PrgE is an Enterococcus protein annotated as a type III secretion system component. Its site for this 68-residue minibinder consisted mainly of β-strands, where aromatic and other nonpolar side chains lay among lysines and polar groups.

Target sequence: MRYKKPERNREEKIPFTPGIHEAVIEKVVMQRSKKGADMFMIFVAGSNEESSLSFLTFGNDFTEESLGYILSSIEDNGCEIPDIDFDYNEQTANFMTGKEVYIKIKEGEYNGEIQYSVESFLSQEEYDTILDQEDVE

Starting binder sequence: QLILEKYKGNPSFSEKVFMSLEILDILENDPDLSEEERKEYEELLDKVTYSAEDAAEAIFGPGYSDNR

In silico complex, binder last:
């Protein structure tokens, strides 16, 4: 018999609700995309057991901009951005892990059901602008 | 495997995220994992990850993973 760790319900995870959230990057995993691109799997956690995943692929025209948005969200949450080589490497993944960010969750449809996933990482300015709009009925 | 049974049950995007975290926890924290068991979990993680990419593309449209 191969041992499998029993499933535990002690810390049950839930999806984020749509809209903006404060979150923490709980884990960054170095993986390859379906198309073979270098990829970070960026897991984000909310304060109420929310969890979701954002993908960042490297080696394309959007990589620098996408990584920059994540880093700027980290910086806006009070973390100085070190002078290191931000790229597909363990140093970048380790830096990002544990960092506070602002995220936007989008409603979509998958297999006939409504699903919620990370649309983008936000600056403080973007977060505050959207928050002000949500407070206006 | 329990995780594999959940995967075959056509899990939501969120369930795939939760499954990925479970697999990663096993890979990181099970001191008794054999080399063969490790490879099996890594292969399962790849399958769940590819499935999560498919779900994200369905939600946000083609090219989602390429535009991040």
């Amino acid at each position: 018999m191969r041992y499998k760790k029993p499933e535990r319900n002690r810390e049950e995870k839930i999806p984020f609700t749509p809209g903006i959230h404060e979150a923490v990057i709980e884990k960054v995993v170095m993986q390859r995309s379906k198309k073979g691109a270098d990829m970070f799997m960026i897991f984000v956690a909310g304060s109420n057991e929310e969890s979701s995943l954002s993908f960042l692929t490297f080696g394309n025209d959007f990589t620098e901009e996408s990584l920059g948005y994540i880093l700027s969200s980290i910086e806006d949450n009070g973390c100085e951005i070190p002078d290191i080589d931000f790229d597909y490497n363990e140093q970048t993944a380790n830096f990002m892990t544990g960092k506070e960010v602002y995220i936007k969750i989008k409603e979509g449809e998958y297999n006939g059901e409504i699903q919620y996933s990370v649309e983008s990482f936000l600056s403080q300015e973007e977060y505050d602008t959207i928050l002000d709009q949500e407070d206006v009925e | 495997q329990l995780i594999l049974e959940k995967y075959k049950g056509n899990p939501s995007f969120s369930e795939k995220v939760f499954m990925s975290l479970e697999i990663l926890d096993i890979l990181e924290n099970d001191p008794d994992l054999s080399e063969e068991e490790r490879k099996e979990y890594e292969e399962l993680l790849d399958k769940v990850t590819y499935s999560a990419e498919d779900a994200a593309e369905a939600i946000f449209g083609p090219g989602y993973s390429d535009n991040r």

All structures were predicted, and every effect described here rests on a computed assessment of the interface, not on measurement. Each design made swaps in the baseline, the best binder so far.

The first design carried p.Glu53Asp in helix 3. The glutamate had rested against target Ser33, Lys34, Met39 and Phe55 and hydrogen-bonded to the Lys34 backbone. Computed binding went down. Aspartate retained only Phe55, probably because it was one methylene too short to reach the rest.

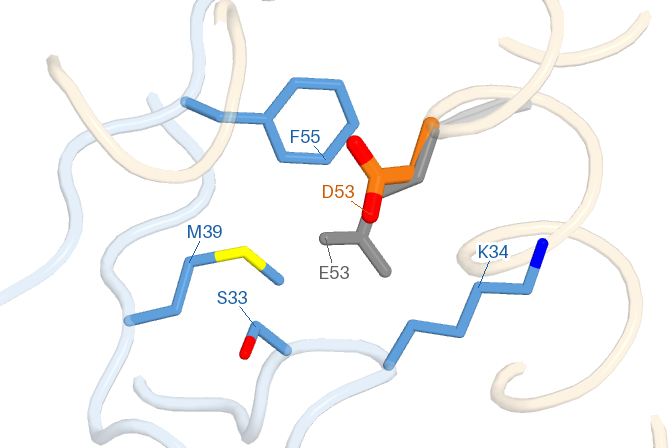
The p.Glu53Asp swap, with the old side chain gray, the new one orange, and target Ser33, Lys34, Met39 and Phe55 blue. These views use one predicted model apiece and draw its polar contacts as dashes; the text goes by what most predictions agree on, which may be fewer bonds.

Next came p.Leu2Phe, p.Tyr41Ala and p.Ala55Ile. Of the original residues, only Ala55 had a steady partner, target Tyr110. Predicted affinity was essentially unchanged. Isoleucine also reached target Gln115, but the combination gained nothing evident.

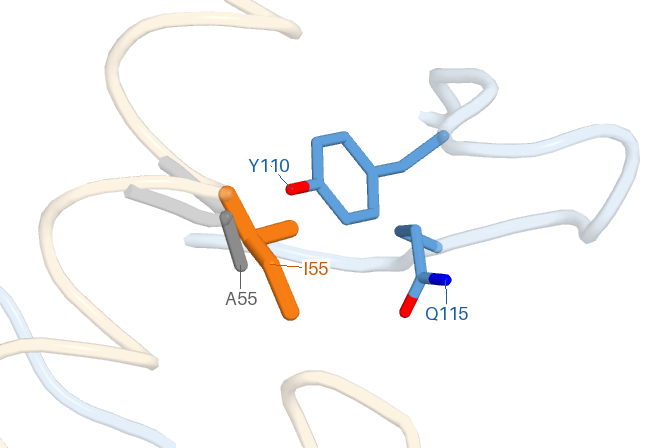
The p.Ala55Ile swap beside target Tyr110 and Gln115.

The single swap p.Tyr41Gln revisited a helix 3 position with no steady target contact. It was predicted to strengthen binding, and this design became the baseline. Glutamine found no steady partner either, so the contacts did not explain the gain.

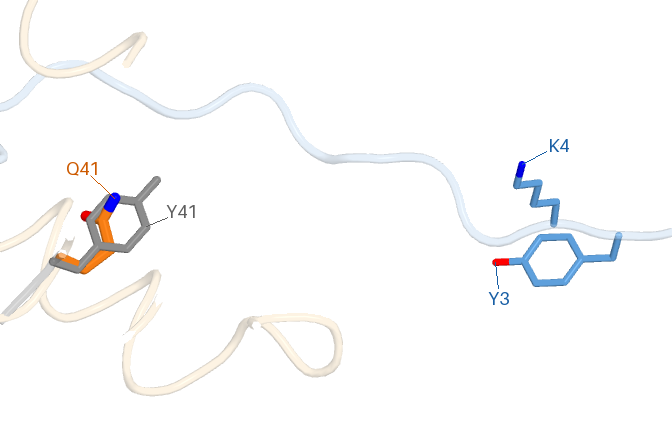
The p.Tyr41Gln swap, shown with target Tyr3 and Lys4.

In the binder's C-terminal tail, p.Asp66Asn replaced an aspartate that grazed target Asn60 and Phe62. Computed binding held level. Asparagine hydrogen-bonded to target Thr57, Asn60 and, through its backbone, Ser66, and lay against Phe62. Losses elsewhere, including the bond from binder Tyr64 to the target Val118 backbone, may have offset these additions.

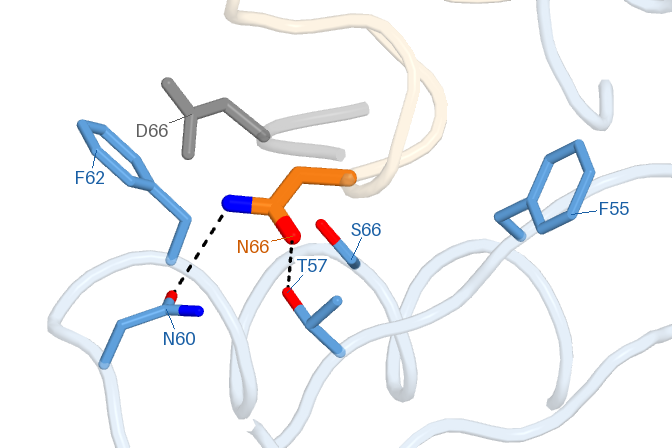
The p.Asp66Asn swap among target Thr57, Asn60, Phe62 and Ser66.

Another design paired p.Glu28Asp, at a salt bridge from helix 2 to target Lys27, with p.Ser65Asp, where the tail brushed target Thr57. It matched the baseline in silico. The shorter Asp28 preserved the bridge, suggesting some latitude in length, while the Asp65 backbone hydrogen-bonded to target Thr57.

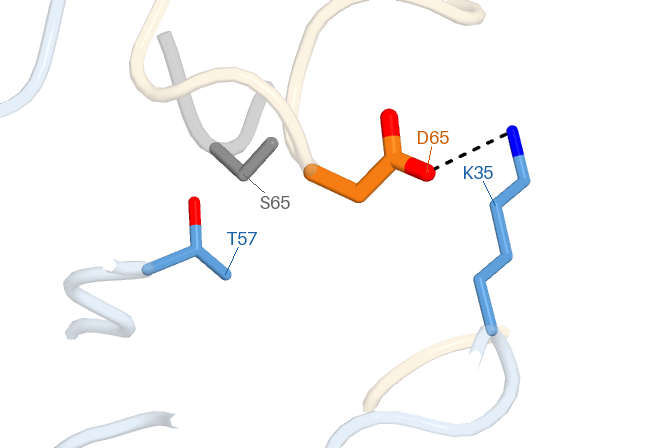
The p.Ser65Asp swap near target Lys35 and Thr57.

The swaps p.Phe18Pro and p.Leu45Val followed. In helix 2, Phe18 had nestled against target Lys13, Ile14, Pro15 and Ser51, whereas Leu45 in helix 3 only skimmed target Gln31. The pair was expected to reduce affinity sharply, and the binder could not be placed reliably. Proline removes both the aromatic ring and a backbone hydrogen-bond donor used in helices, a plausible cause that was not tested alone.

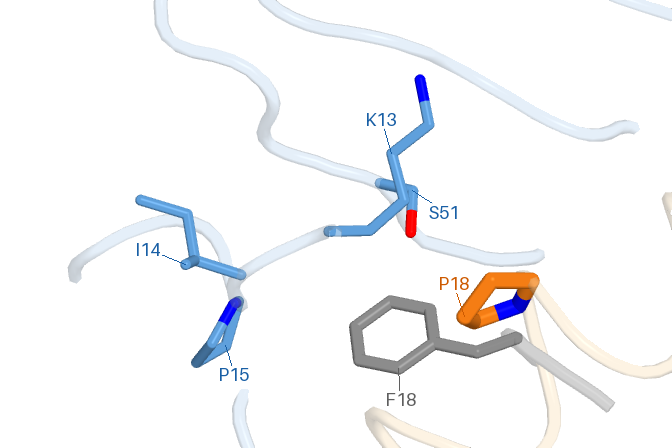
The p.Phe18Pro swap with target Lys13, Ile14, Pro15 and Ser51.

The next design combined p.Leu21His, p.Glu53Ser and p.Arg68Glu. Leu21 in helix 2 had touched target Lys13 and Phe43, Glu53 had engaged target Ser33, Lys34 and Phe55, and the terminal Arg68 had grazed target Glu119 and Ser120. The design underperformed in silico. Histidine kept both partners and hydrogen-bonded to target Ser51, but serine held only Phe55, and Glu68 had no steady contact. Shortening binder residue 53 may again have contributed.

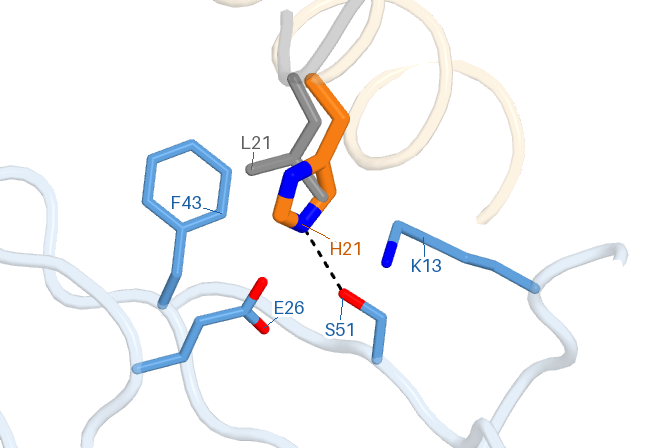
The p.Leu21His swap among target Lys13, Glu26, Phe43 and Ser51.

With p.Asp54Leu and p.Asn67Gln, the swaps fell on a salt bridge to target Lys34 and a tail contact with target Ser66. Expected affinity stayed about the same. Leucine still leaned on Lys34, and glutamine made only glancing contacts. Binder Glu57 took up a bridge to that lysine, perhaps compensating for the missing charge.

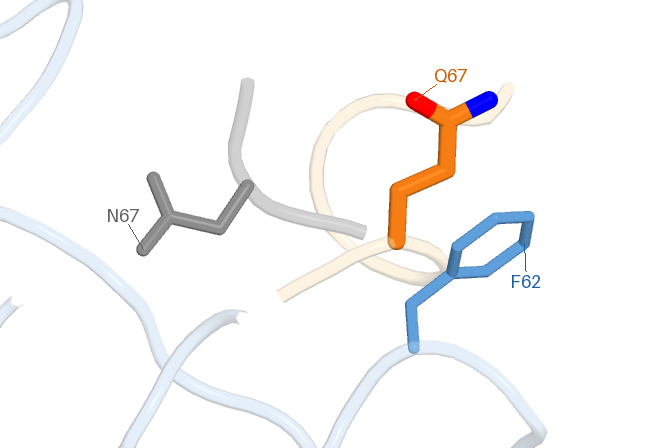
The p.Asn67Gln swap near target Phe62, with the old binder overlaid on the new pose.

Then came p.Leu21Val, p.Ala52Val and p.Ala55Arg. Leu21 had met target Lys13 and Phe43, Ala52 had skimmed target Leu53 and Phe55, and Ala55 had touched target Tyr110. Computed binding went down steeply. Val52 packed more closely, and Arg55 added a salt bridge to target Glu113 and a hydrogen bond to Gln115. However, binder Val21, Val17 and Ala56 lost target Lys13, Phe43 and Phe55, respectively. The new polar links apparently could not make up for disturbed central packing.

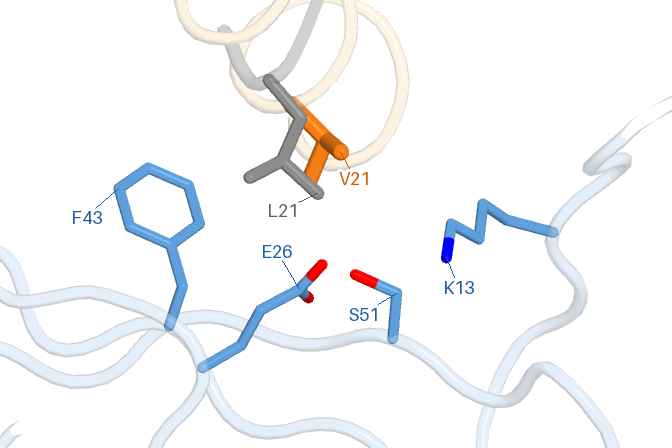
The p.Leu21Val swap with target Lys13, Glu26, Phe43 and Ser51.

The pair p.Pro11Val and p.Ser20Phe altered a loop residue brushing target Tyr110 and a helix 2 residue against target Phe43. Predicted binding hardly moved. Valine remained peripheral, while phenylalanine covered target Val29, Met41 and Phe43. Binder Leu24 lost its hold on Val29 and Phe43, so the ring seemed largely to take over a neighbour's packing.

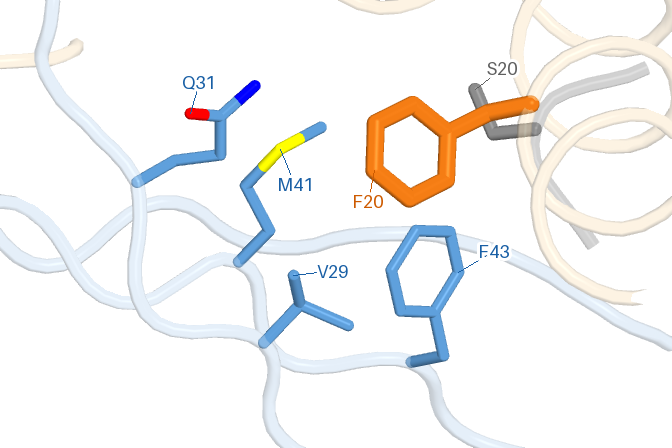
The p.Ser20Phe swap beside target Val29, Gln31, Met41 and Phe43.

A further design joined p.Phe60Val to p.Ser65Asp. At the end of helix 3, Phe60 had lain across target Lys106, Ser117, Val118 and Glu119, while Ser65 lightly touched target Thr57. The swaps were expected to enhance affinity greatly, and both entered the baseline. Valine kept Glu119 and hydrogen-bonded through its backbone to Lys106, while aspartate made only faint contacts. Binder Phe13, Glu53 and Ile59 gained target Leu53, Met39 and Tyr116, respectively. The smaller residue may have let the helices settle, although neither swap was tried alone.

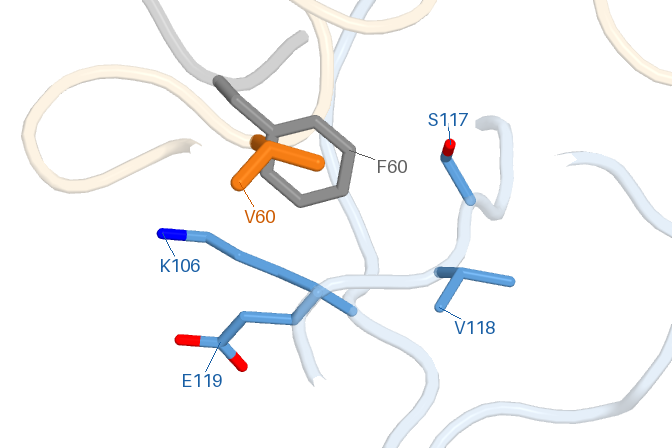
The p.Phe60Val swap against target Lys106, Ser117, Val118 and Glu119.

The swaps p.Glu36Lys, p.Asp46Thr and p.Asp66Asn came together. In helix 3, Glu36 had no steady partner and Asp46 had hydrogen-bonded to target Gln31; Asp66 had grazed target Thr57, Asn60 and Phe62. This design outperformed the baseline in silico and replaced it. Neither Lys36 nor Thr46 steadily touched PrgE, but the Asn66 backbone bonded to target Ser66, and binder Asp65 paired backbone to backbone with target Thr57. A better-anchored tail was one possible reason, though p.Asp66Asn alone had been neutral earlier.

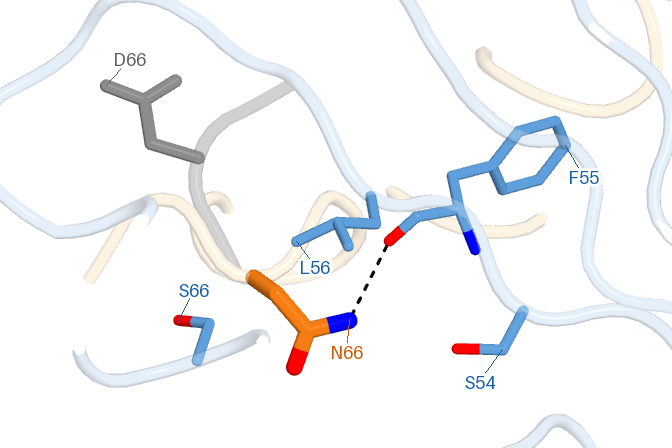
The p.Asp66Asn swap with target Ser54, Phe55, Leu56 and Ser66, the old binder overlaid on the new pose.

On its own, p.Phe18Tyr added a hydroxyl to the ring touching target Lys13, Ile14 and Ser51. Computed binding was little changed. Tyrosine gave up Ser51 and hydrogen-bonded to the Ile14 backbone, apparently an even trade.

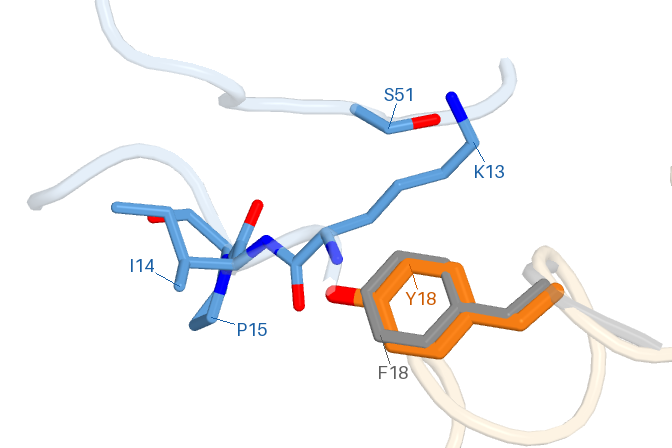
The p.Phe18Tyr swap beside target Lys13, Ile14, Pro15 and Ser51.

The swap p.Phe18Tyr recurred with p.Thr49Val, at a helix 3 contact with target Met41, and p.Asn67Ile, at a tail position now without a steady partner. The design performed like the baseline in silico. Tyrosine behaved as before, valine kept Met41, and isoleucine reached target Ser120, while binder Asn66 lost its backbone bond. The threonine hydroxyl appeared unnecessary for packing against methionine.

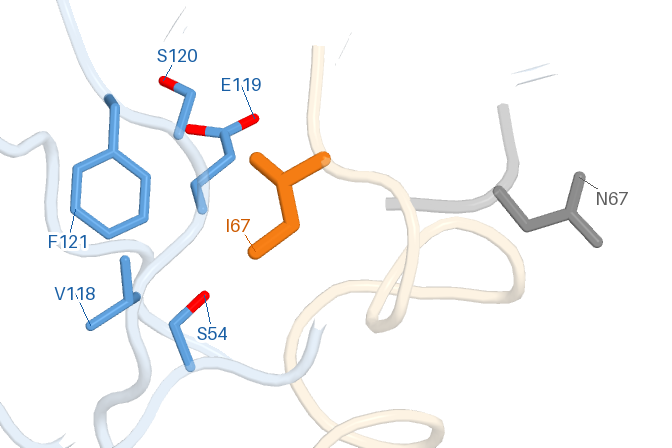
The p.Asn67Ile swap near target Glu119, Ser120 and Phe121, with the old binder overlaid on the new pose.

Another design carried p.Glu53Tyr, p.Ile59Tyr and p.Asp65Thr. Glu53 had held target Ser33, Lys34, Met39 and Phe55; Ile59 had fitted among target Gly108, Tyr110 and Gln115 to Ser117; and Asp65 had touched target Phe55 and hydrogen-bonded to Thr57. The swaps were predicted to weaken binding markedly. The binder shifted, Tyr53 kept only target Met39 and Phe55, Tyr59 kept only target Gly108 and Gln115, and Thr65 lost the hydrogen bonds. Added bulk and lost polar anchors may both have mattered.

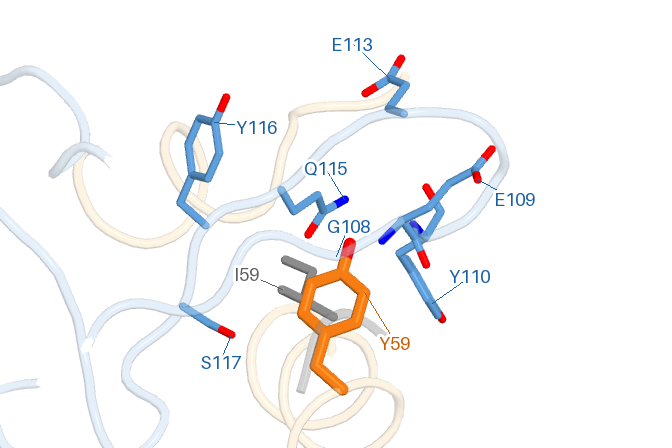
The p.Ile59Tyr swap among target Gly108, Tyr110, Gln115, Tyr116 and Ser117.

The swaps p.Phe13Tyr, p.Leu24Asp and p.Leu45Phe were also combined. In helix 2, Phe13 had touched target Leu53 and Ser117, with a backbone bond to Gln115, and Leu24 had covered target Lys27, Val29 and Phe43. Leu45 had merely brushed target Gln31. Computed binding went far down, and no dependable pose emerged. A carboxylate facing nonpolar surface would be costly to strip of water, although the other swaps could have contributed.

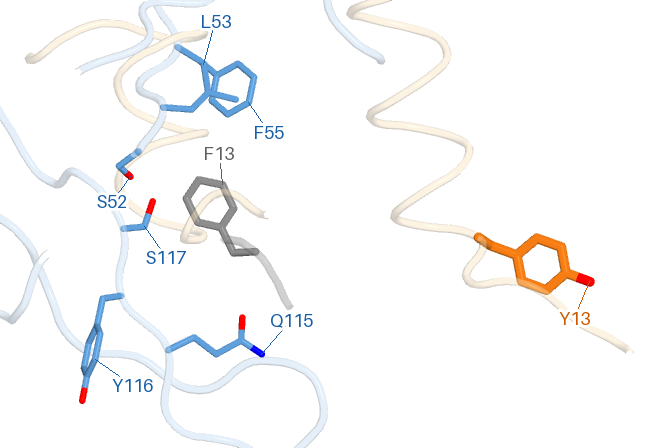
The p.Phe13Tyr swap with target Leu53, Gln115 and Ser117, the variant overlaid on the earlier pose.

The best design therefore carried p.Glu36Lys, p.Tyr41Gln, p.Asp46Thr, p.Phe60Val, p.Ser65Asp and p.Asp66Asn. It far outperformed the starting binder in silico, and its interface was predicted with confidence.

Final binder sequence: QLILEKYKGNPSFSEKVFMSLEILDILENDPDLSEKERKEQEELLTKVTYSAEDAAEAIVGPGYDNNR

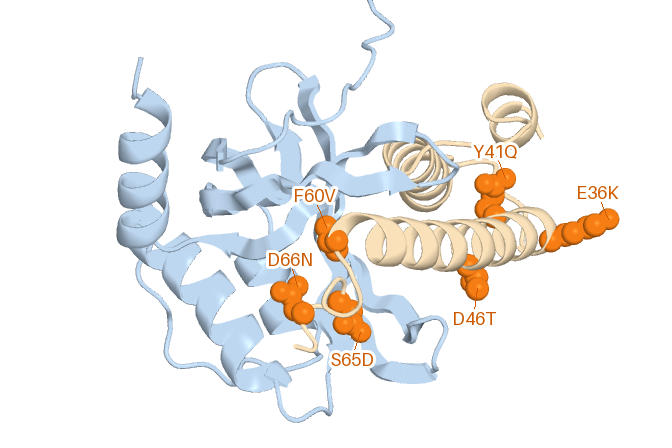
The final complex, with the target pale blue, the binder pale orange, and side chains differing from the start as orange spheres.

The predictions favored a nonpolar face on helix 2, with binder Phe13, Val17, Leu21 and Leu24 over the region of target Val29, Phe43 and Leu53, and phenylalanine or tyrosine at binder position 18. On helix 3, they favored a glutamate at 53 long enough to reach target Lys34, with another acid nearby, and isoleucine at 59 beside target Tyr110. The best design also had a compact valine at 60, a tail hydrogen-bonded through Asp65 and Asn66 to target Thr57 and Ser66, and glutamine at 41, off the interface. Extra contacts alone often brought no predicted gain. The clearest change to avoid was shortening binder Glu53. Combined swaps also cautioned against proline in helix 2, charge at 24, trimming Leu21 while enlarging residues 52 and 55, and bulky rings at 53 and 59.